# Covering a Helical Face Ringed by Aromatic Loops

The surface this binder covers is mostly greasy, with charge around it. Several target helices present leucine, methionine, cysteine and aromatic side chains, and nearby loops add more tryptophan and phenylalanine. Lysines, arginines and glutamates are scattered among them. The target is a GmrSD restriction endonuclease domain-containing protein from Bacteroidales, and the binder is a 77-residue minibinder. Structures and outcomes alike are computed predictions; no experiment stands behind them.

Target sequence: MKELFSKNDRDGFYSWSGLRCFLYEYELHLQDNANSKVTWEDFNKRKKEDTIEHIYPQSANDIYWKKRFGHLKPTERRLYLNSLGNLLLLSRSKNSKLQNYDFDKKKCLKSKEGKDIGYYNGSYSEIEVAKESEWTTERIKERGLSMLQFMEERWKFKFKDWEIEKEEIQFPRK

Starting binder sequence: GEEEDEEEEEEDEEELMEVLREVDLSEMTEEELREYLEKKGLSEKVIRNVLDFYRVLRLIKENGFFGLLFFFEEEEQ

The predicted pose of the binder on its target:
């Protein structure tokens, strides 16, 4: 039971069997359609075409990522990599084009014809991410918190006191 | 059996989403949830996926999101 989030679990939220369903529910929430009839048919049509994007990528070789995450221990980088706030539904086609690019390219990539093919021209989840000027550990934590607040509201499942959570991050207790 | 496997997987995911839309997880224990799901006649695969979803929420509740992210490994350190 605890193995999903233990120090030996390398995949964190990425290995969560409910991740795709959750990310789709989050997308509907951003569209203001939480009780919408947007159907499982729509989700299912995208199912084989959608992949899970790591915004901070698995192969983070670009200097952009090294500057922002390179000072962290490898275990810390892996936790951020697979944190809920770093995970995004993305079409397989777009994912293959964005790969491990720096964040600015992931947001703004254009085709030869000048068409936006990055996050700016995407789902509401992609547009939410694209509003950030840069992608950092703080942005991952902030998005993760927003997603957890949605979880509480959506499934009426209360988590810890958020003020205590903030203190535990900044000043871990013994 | 690839077509049959894909069709069953689609139905399982559809059922998962429908259950997650209907259920009030705050009011159920894991055992109550399992009994509810079995009574609905859901496949064992769907039941496991719903219970896994529930267990993730419970782990977050018990340990905090950031505790899971950074400090869940306090046993030896």

In the starting model, the binder's helix 1 lies near the target's Cys21, Trp40 and Trp155. Its Glu13 forms a salt bridge with the target's Lys47, and its Arg21 forms one with the target's Glu25. Binder helix 3 covers the target's Trp16, Met151 and Phe157, and helix 4 reaches Lys141, Gly144 and Leu148. This design is the first incumbent. Each mutant below is compared with the incumbent of its moment.

## Lysine in place of Arg21, tryptophan in place of Leu69

Does putting lysine in place of Arg21 and tryptophan in place of Leu69 make this binder stickier to the target?

Result: No, about equally sticky, by prediction. The incumbent stays.

Arg21, on helix 1, pairs with the target's Glu25 but sits close to the like-charged Arg154. Lys21 loses the pairing and makes only slight contact with Arg154. On helix 4, Leu69 has little to lose, and Trp69 gains the target's Lys141 and Ile169. Meanwhile the pose shifts and the binder's Phe70 lets go of Tyr80 and Lys141. Gains and losses may simply offset.

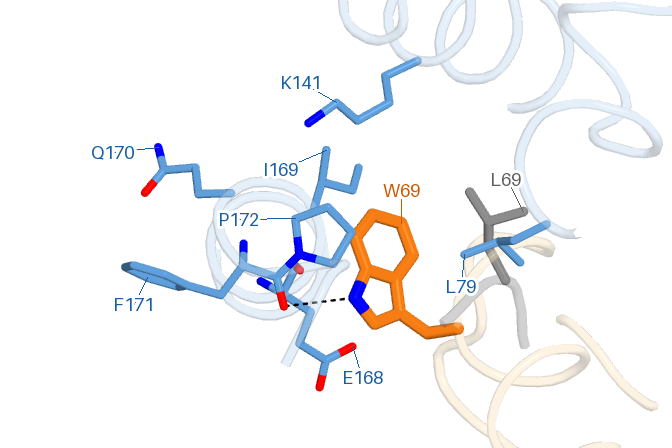
Close-up of tryptophan (orange) in place of Leu69 (gray), with target residues including Lys141, Glu168 and Ile169 in blue. These views use one predicted model apiece and draw its polar contacts as dashes; a bond that most other predictions lack is treated as absent in the text.

## Methionine in place of Leu68, tyrosine in place of Phe71, glutamine in place of Glu73

I was wondering whether you might tell me if these three changes are predicted to make a weaker binder of the target.

Result: Not weaker, just equivalent in the modelled ranking. The incumbent stays.

All three positions lie at the binder's C-terminal end and start with little or no contact. Met68 trades a faint touch on the target's Phe5 for one on Phe13. Tyr71 now rests against Leu4, and Gln73 comes only faintly near Asp9. Such light contacts probably carry little weight.

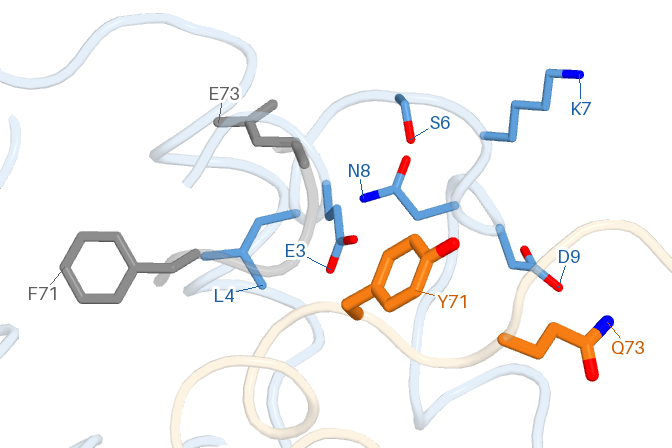
Close-up of tyrosine in place of Phe71 and glutamine in place of Glu73, the old binder laid onto the new pose, with target residues including Leu4 and Asp9.

## Proline in place of Glu10, leucine in place of Asp52, alanine in place of Val56

Is predicted binding to the target preserved, improved, or reduced following these three changes?

Result: Reduced. The incumbent stays.

In the incumbent, Asp52 hydrogen-bonds to the target's Ser17 and Val56 rests on Trp16, both from helix 3. Glu10, in helix 1, lies lightly against Asn44 and Lys47. The mutant has no pose reliable enough to read new contacts from. Proline commonly disrupts the middle of a helix, which may contribute, but the three changes cannot be separated.

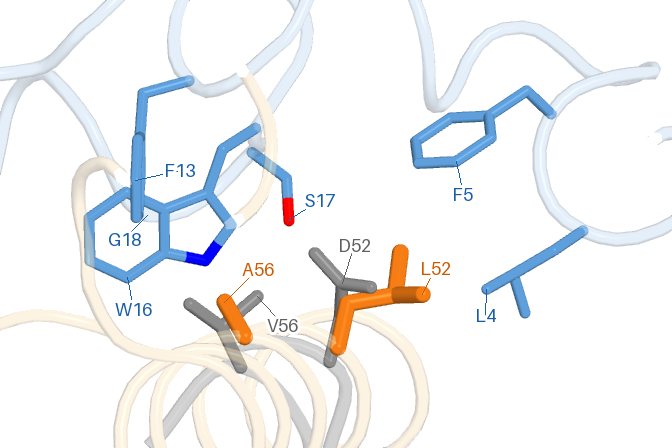
Close-up of alanine in place of Val56 and leucine in place of Asp52, with target residues including Trp16 and Ser17.

## Tryptophan in place of Leu16, valine in place of Met17

Does this pair of helix 1 changes make the binder stickier to the target?

Result: No, about equally sticky, as predicted. The incumbent stays.

Leu16 touches the target's Cys21; the larger Trp16 of the binder adds Ser17 and Gly18. Its neighbor goes the other way: Met17 spans Cys21, Tyr24 and Trp40, while the shorter Val17 keeps only Cys21. One side chain's extra reach may pay for the other's lost reach.

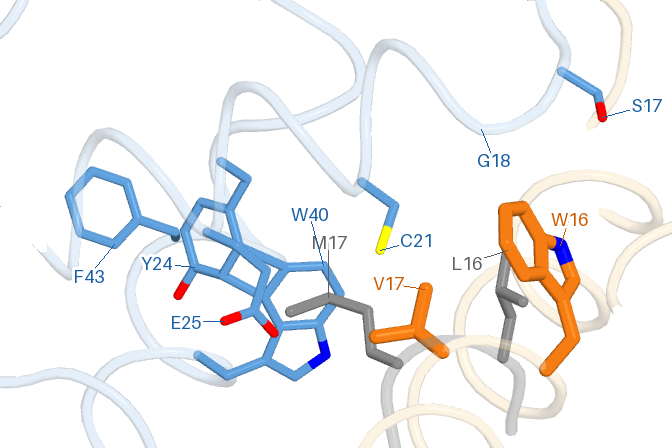
Close-up of valine in place of Met17 and tryptophan in place of Leu16, with target residues including Cys21, Tyr24 and Trp40.

## Isoleucine in place of Leu57, isoleucine in place of Leu68, leucine in place of Phe71

I was wondering whether you might tell me if these three swaps, all within greasy side chains, are expected to weaken the binder.

Result: Not weaker, just equivalent, on the computed ranking. The incumbent stays.

Ile57, on helix 3, keeps Leu57's contacts with the target's Met151 and Phe157. Ile68 has only a faint touch on Phe13, and residue 71 makes no steady contact before or after. With size and greasiness nearly unchanged, a similar ranking is unsurprising, although the pose does shift.

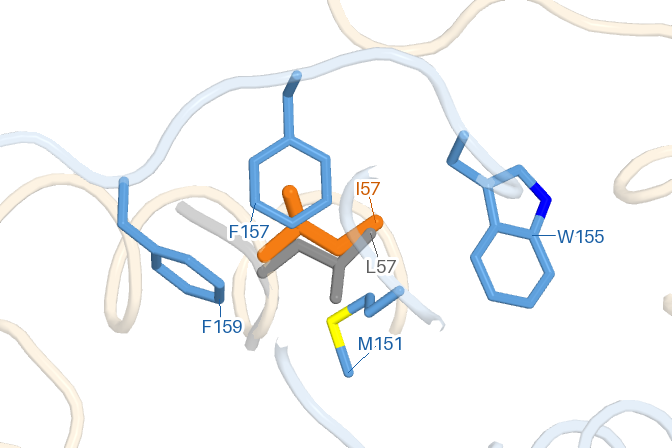
Close-up of isoleucine in place of Leu57, with the target's Met151, Trp155, Phe157 and Phe159.

## Valine in place of Phe65, leucine in place of Phe70

Is predicted binding preserved, improved, or reduced when helix 4 takes these two smaller side chains?

Result: Improved, by a large margin. This mutant becomes the incumbent.

Phe65 rests on the target's Gly144 and Leu148, with a backbone hydrogen bond to Glu165. Val65 keeps Leu148 and gains Phe159 and Trp162. Leu70 keeps only a light touch on Tyr80, where Phe70 also covers Lys141. The pose shifts too, and the binder's Glu10 now reaches Lys45. The smaller valine may let helix 4 settle better among the target's aromatics, but the two changes are not tested apart.

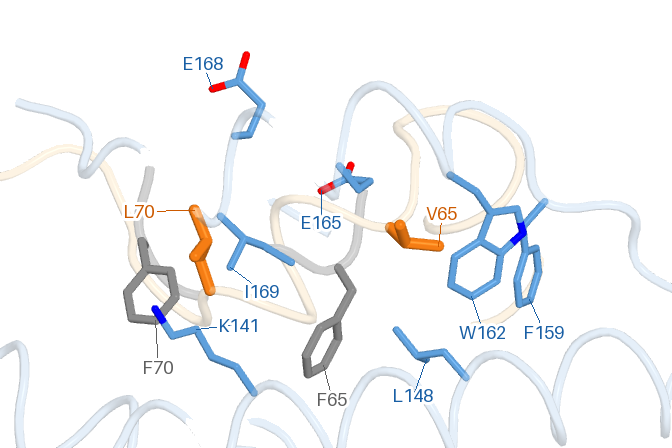
Close-up of valine in place of Phe65 and leucine in place of Phe70, with target residues including Leu148, Phe159 and Trp162.

## Methionine in place of Glu14, lysine in place of Phe66, phenylalanine in place of Glu74

Does this trio make the binder stickier to the target?

Result: Yes, stickier, in the prediction. This mutant becomes the incumbent.

Met14 gives up Glu14's hydrogen bond to the target's Trp40 and keeps only light contact there. On helix 4, Phe66 merely grazes Ile169, whereas Lys66 rests on Ile164 and its backbone bonds with that of Asp161. Residue 74 has no steady contact either way. Lysine's positive charge plausibly suits this acidic stretch of the target, though the credit stays shared.

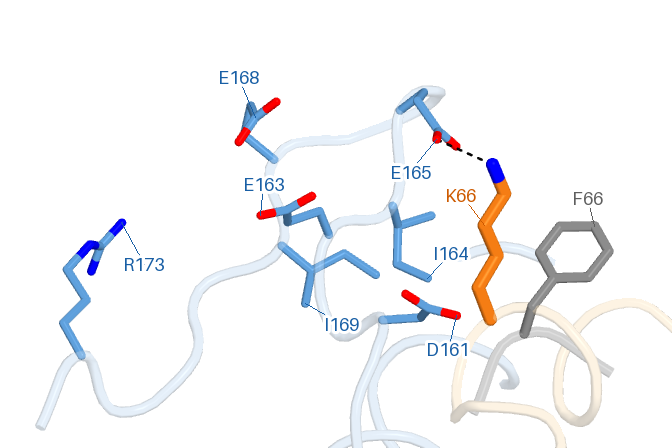
Close-up of lysine in place of Phe66, with target residues including Asp161, Ile164 and Glu168.

## Tyrosine in place of Ser26, tyrosine in place of Val65, tryptophan in place of Phe72

I was wondering whether you might tell me if these three aromatic changes are predicted to make a weaker binder.

Result: Yes, a much weaker binder, by prediction. The incumbent stays.

Tyr65 loses Val65's contacts with the target's Phe159 and Trp162 and turns toward Leu145, Gln149 and Glu152, hydrogen-bonding to the last. Tyr26 keeps Lys156 but drops Phe157. Trp72 leaves Gly12 and Phe13 for Leu79. The pose shifts, perhaps because tyrosine is too large for valine's place.

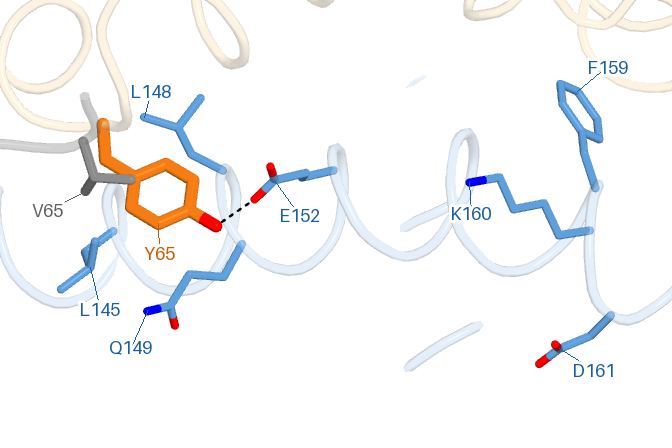
Close-up of tyrosine in place of Val65, with target residues including Leu148, Glu152 and Phe159.

## Isoleucine in place of Glu10, tyrosine in place of Leu20, tyrosine in place of Phe72

Is predicted binding preserved, improved, or reduced following these three changes?

Result: Reduced, and by a large margin. The incumbent stays.

Before the changes, Glu10 rests on the target's Asn44 and Lys45 and makes a backbone hydrogen bond to Asn44. Leu20's backbone bonds to Trp155, and Phe72 lies on Gly12 and Phe13. The mutant's pose is too uncertain to show what replaces these. Isoleucine does remove the negative charge beside Lys45, but the contacts cannot say which change matters most.

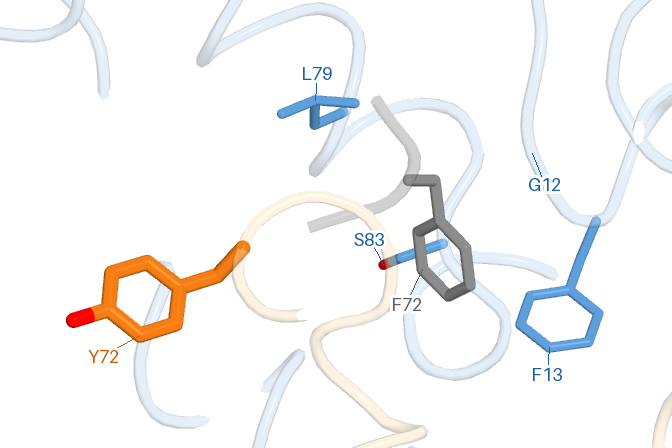
Close-up of tyrosine in place of Phe72, the mutant laid onto the earlier design's pose, with the target's Gly12, Phe13, Leu79 and Ser83.

## Isoleucine in place of Leu57, tyrosine in place of Leu69

Does this pair of changes make the binder stickier to the target?

Result: No, far less sticky, by prediction. The incumbent stays.

Leu69 now nestles against the target's Gly144 and Leu145. Tyr69 abandons both for Glu168 and Ile169, and hydrogen-bonds to the backbone of Glu168. Ile57 keeps Trp155 but loses Met151 and Phe157, contacts it holds in the earlier mutant. The larger, more polar tyrosine may not fit leucine's greasy site, and the pose shifts.

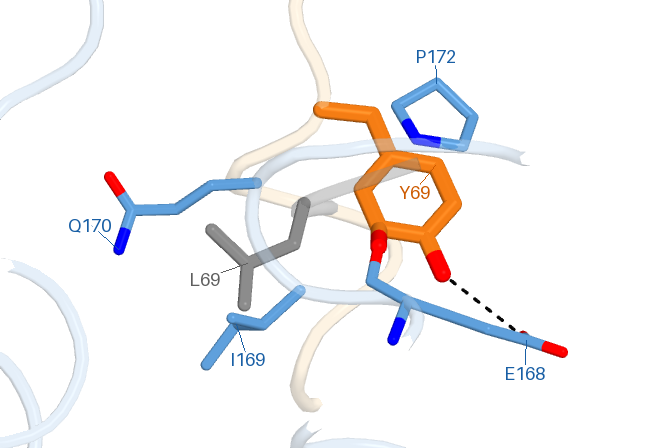
Close-up of tyrosine in place of Leu69, the old binder laid onto the new pose, with target residues including Glu168 and Ile169.

## Lysine in place of Glu18, phenylalanine in place of Asn49, alanine in place of Leu68

I was wondering whether you might tell me if these three changes are expected to weaken the binder.

Result: Not weaker; stronger, in fact, by prediction. This mutant becomes the incumbent.

Residue 18 has no steady contact before or after. On helix 3, Asn49 only grazes the target's Ser17, while Phe49 rests firmly on it. On helix 4, Leu68 skims Phe13, while Ala68 sits against Leu148. Alanine's small size may allow a closer approach, but the gain belongs to the set.

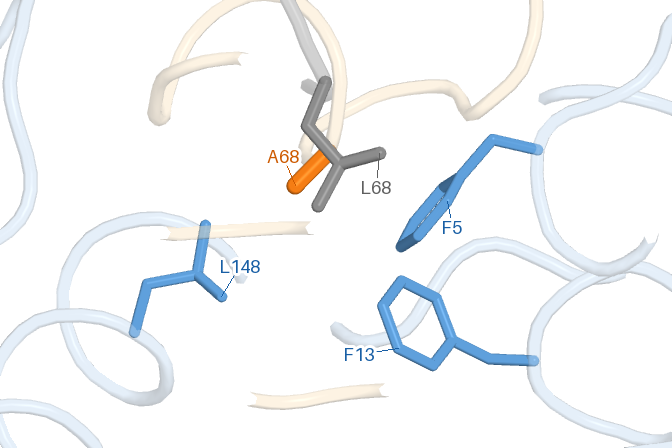
Close-up of alanine in place of Leu68, with the target's Phe5, Phe13 and Leu148.

## Glycine in place of Met17, lysine in place of Glu75

Is predicted binding preserved, improved, or reduced following this pair of changes?

Result: Reduced. The incumbent stays.

Met17 covers the target's Cys21, Tyr24, Glu25 and Trp40. Gly17, with no side chain to offer, leaves only traces of contact with Cys21 and Trp40. Residue 75 touches nothing steadily in either version, so the lost methionine is the likelier cause.

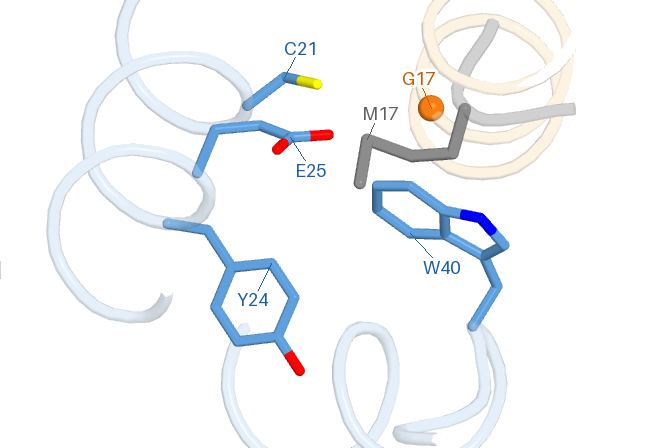
Close-up of glycine in place of Met17, with the target's Cys21, Tyr24, Glu25 and Trp40.

## Aspartate in place of Glu9, leucine in place of Phe72

Does this pair of changes make the binder stickier to the target?

Result: No, about equally sticky, by prediction. The incumbent stays.

Residue 9 makes no steady contact either way, and its charge is unchanged. Phe72 rests on the target's Ser6, Lys7 and Leu79; Leu72 swaps them for Phe5. The side chain stays greasy, which may be enough at this loop position.

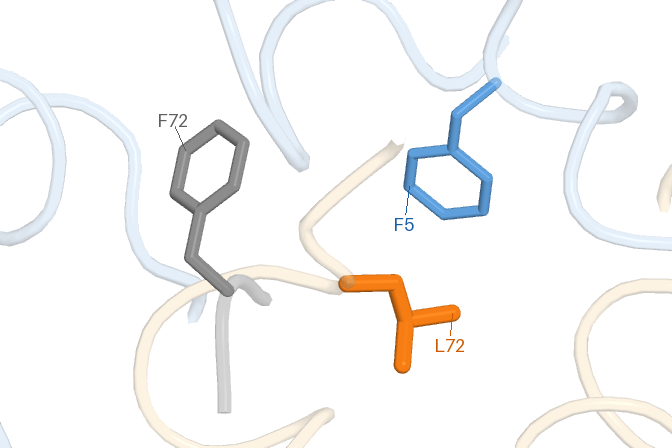
Close-up of leucine in place of Phe72, the old binder laid onto the new pose, with the target's Phe5.

## Phenylalanine in place of Glu10, tyrosine in place of Asn63, lysine in place of Glu75

I was wondering whether you might tell me if these three changes are predicted to make a weaker binder.

Result: Yes, a weaker binder, by prediction. The incumbent stays.

Phe10 loses everything Glu10 holds: the backbone bond to the target's Asn44 and the contacts with Asn44 and Lys45. Tyr63 adds only a faint touch on Lys2, and residue 75 remains out of contact. Losing a negative charge beside Lys45 may hurt, as may the loss of the salt bridge between the binder's Asp24 and the target's Lys156.

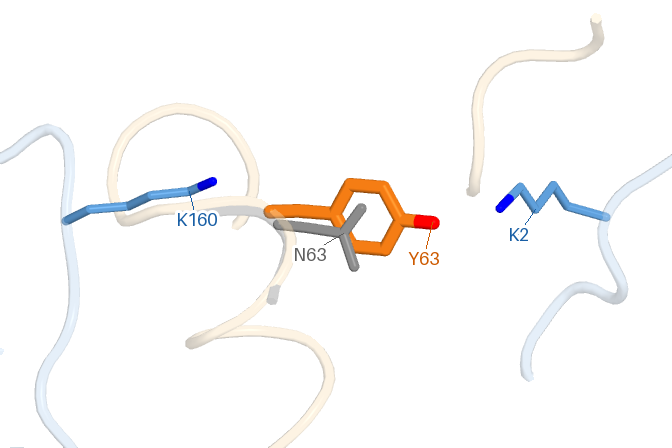
Close-up of tyrosine in place of Asn63, with the target's Lys2 and Lys160.

## Isoleucine in place of Met17, serine in place of Leu69

Is predicted binding preserved, improved, or reduced following this pair of changes?

Result: Reduced. The incumbent stays.

Ile17 keeps the target's Cys21, Tyr24 and Trp40, losing only Glu25. Ser69 fares worse: Leu69's firm contacts with Lys141, Gly144 and Leu145 fade to light ones. A small polar side chain probably covers this greasy site poorly, though the two changes are not separated.

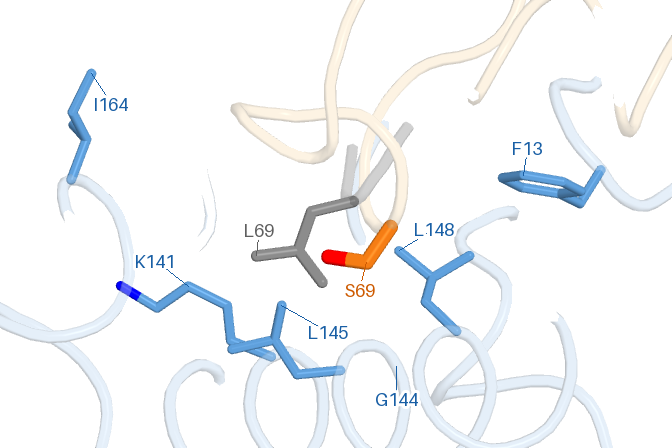
Close-up of serine in place of Leu69, with target residues including Lys141, Gly144 and Leu145.

## The best design

The overall best is the mutant with lysine at 18, phenylalanine at 49 and alanine at 68, built on the two earlier improvements. It is predicted to be far better than the starting design.

Best binder sequence: GEEEDEEEEEEDEMELMKVLREVDLSEMTEEELREYLEKKGLSEKVIRFVLDFYRVLRLIKENGVKGALLFFEFEEQ

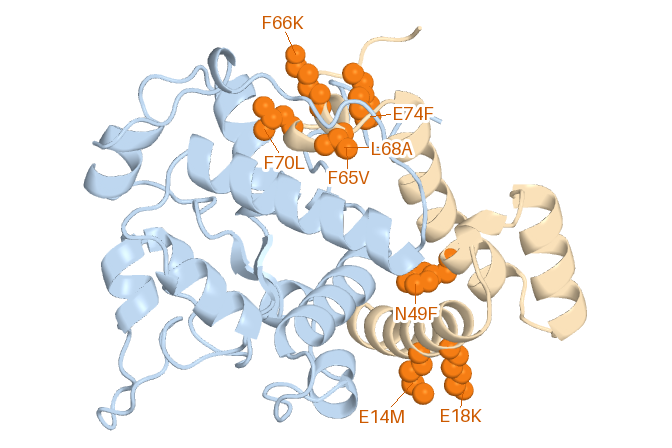
The whole complex, target pale blue and binder pale orange, with the side chains that differ from the start as orange spheres.

## What this target wants from a binder

The predictions favor a long, greasy side chain at binder position 17, where methionine spans the target's Cys21, Tyr24 and Trp40. Glycine there is the clearest loss; valine and isoleucine are harder to judge, since each comes with another change. At position 10, glutamate suits the neighborhood of Asn44 and Lys45, and proline, isoleucine and phenylalanine all appear in mutants that rank worse.

On helix 4, the predictions favor compact, greasy residues facing the target's helices: valine at 65, near Leu148, Phe159 and Trp162, and leucine at 69, near Gly144 and Leu145. Tyrosine at either position, or serine at 69, appears only in weaker mutants. Tryptophan at 69 is neutral, but in the starting pose, where leucine has little contact to lose. Lysine at 66 suits the acidic edge, where it forms a salt bridge with the target's Glu168 in the best model. Alanine at 68 and phenylalanine at 49 belong to an improved set, so their separate worth is open.

At position 72, phenylalanine and leucine rank alike, while tryptophan and tyrosine appear only in much weaker sets whose other changes may be to blame. What to avoid, then, is bulk or polarity where helix 4 needs a snug greasy fit, and the loss of the charge at position 10 or the reach at position 17.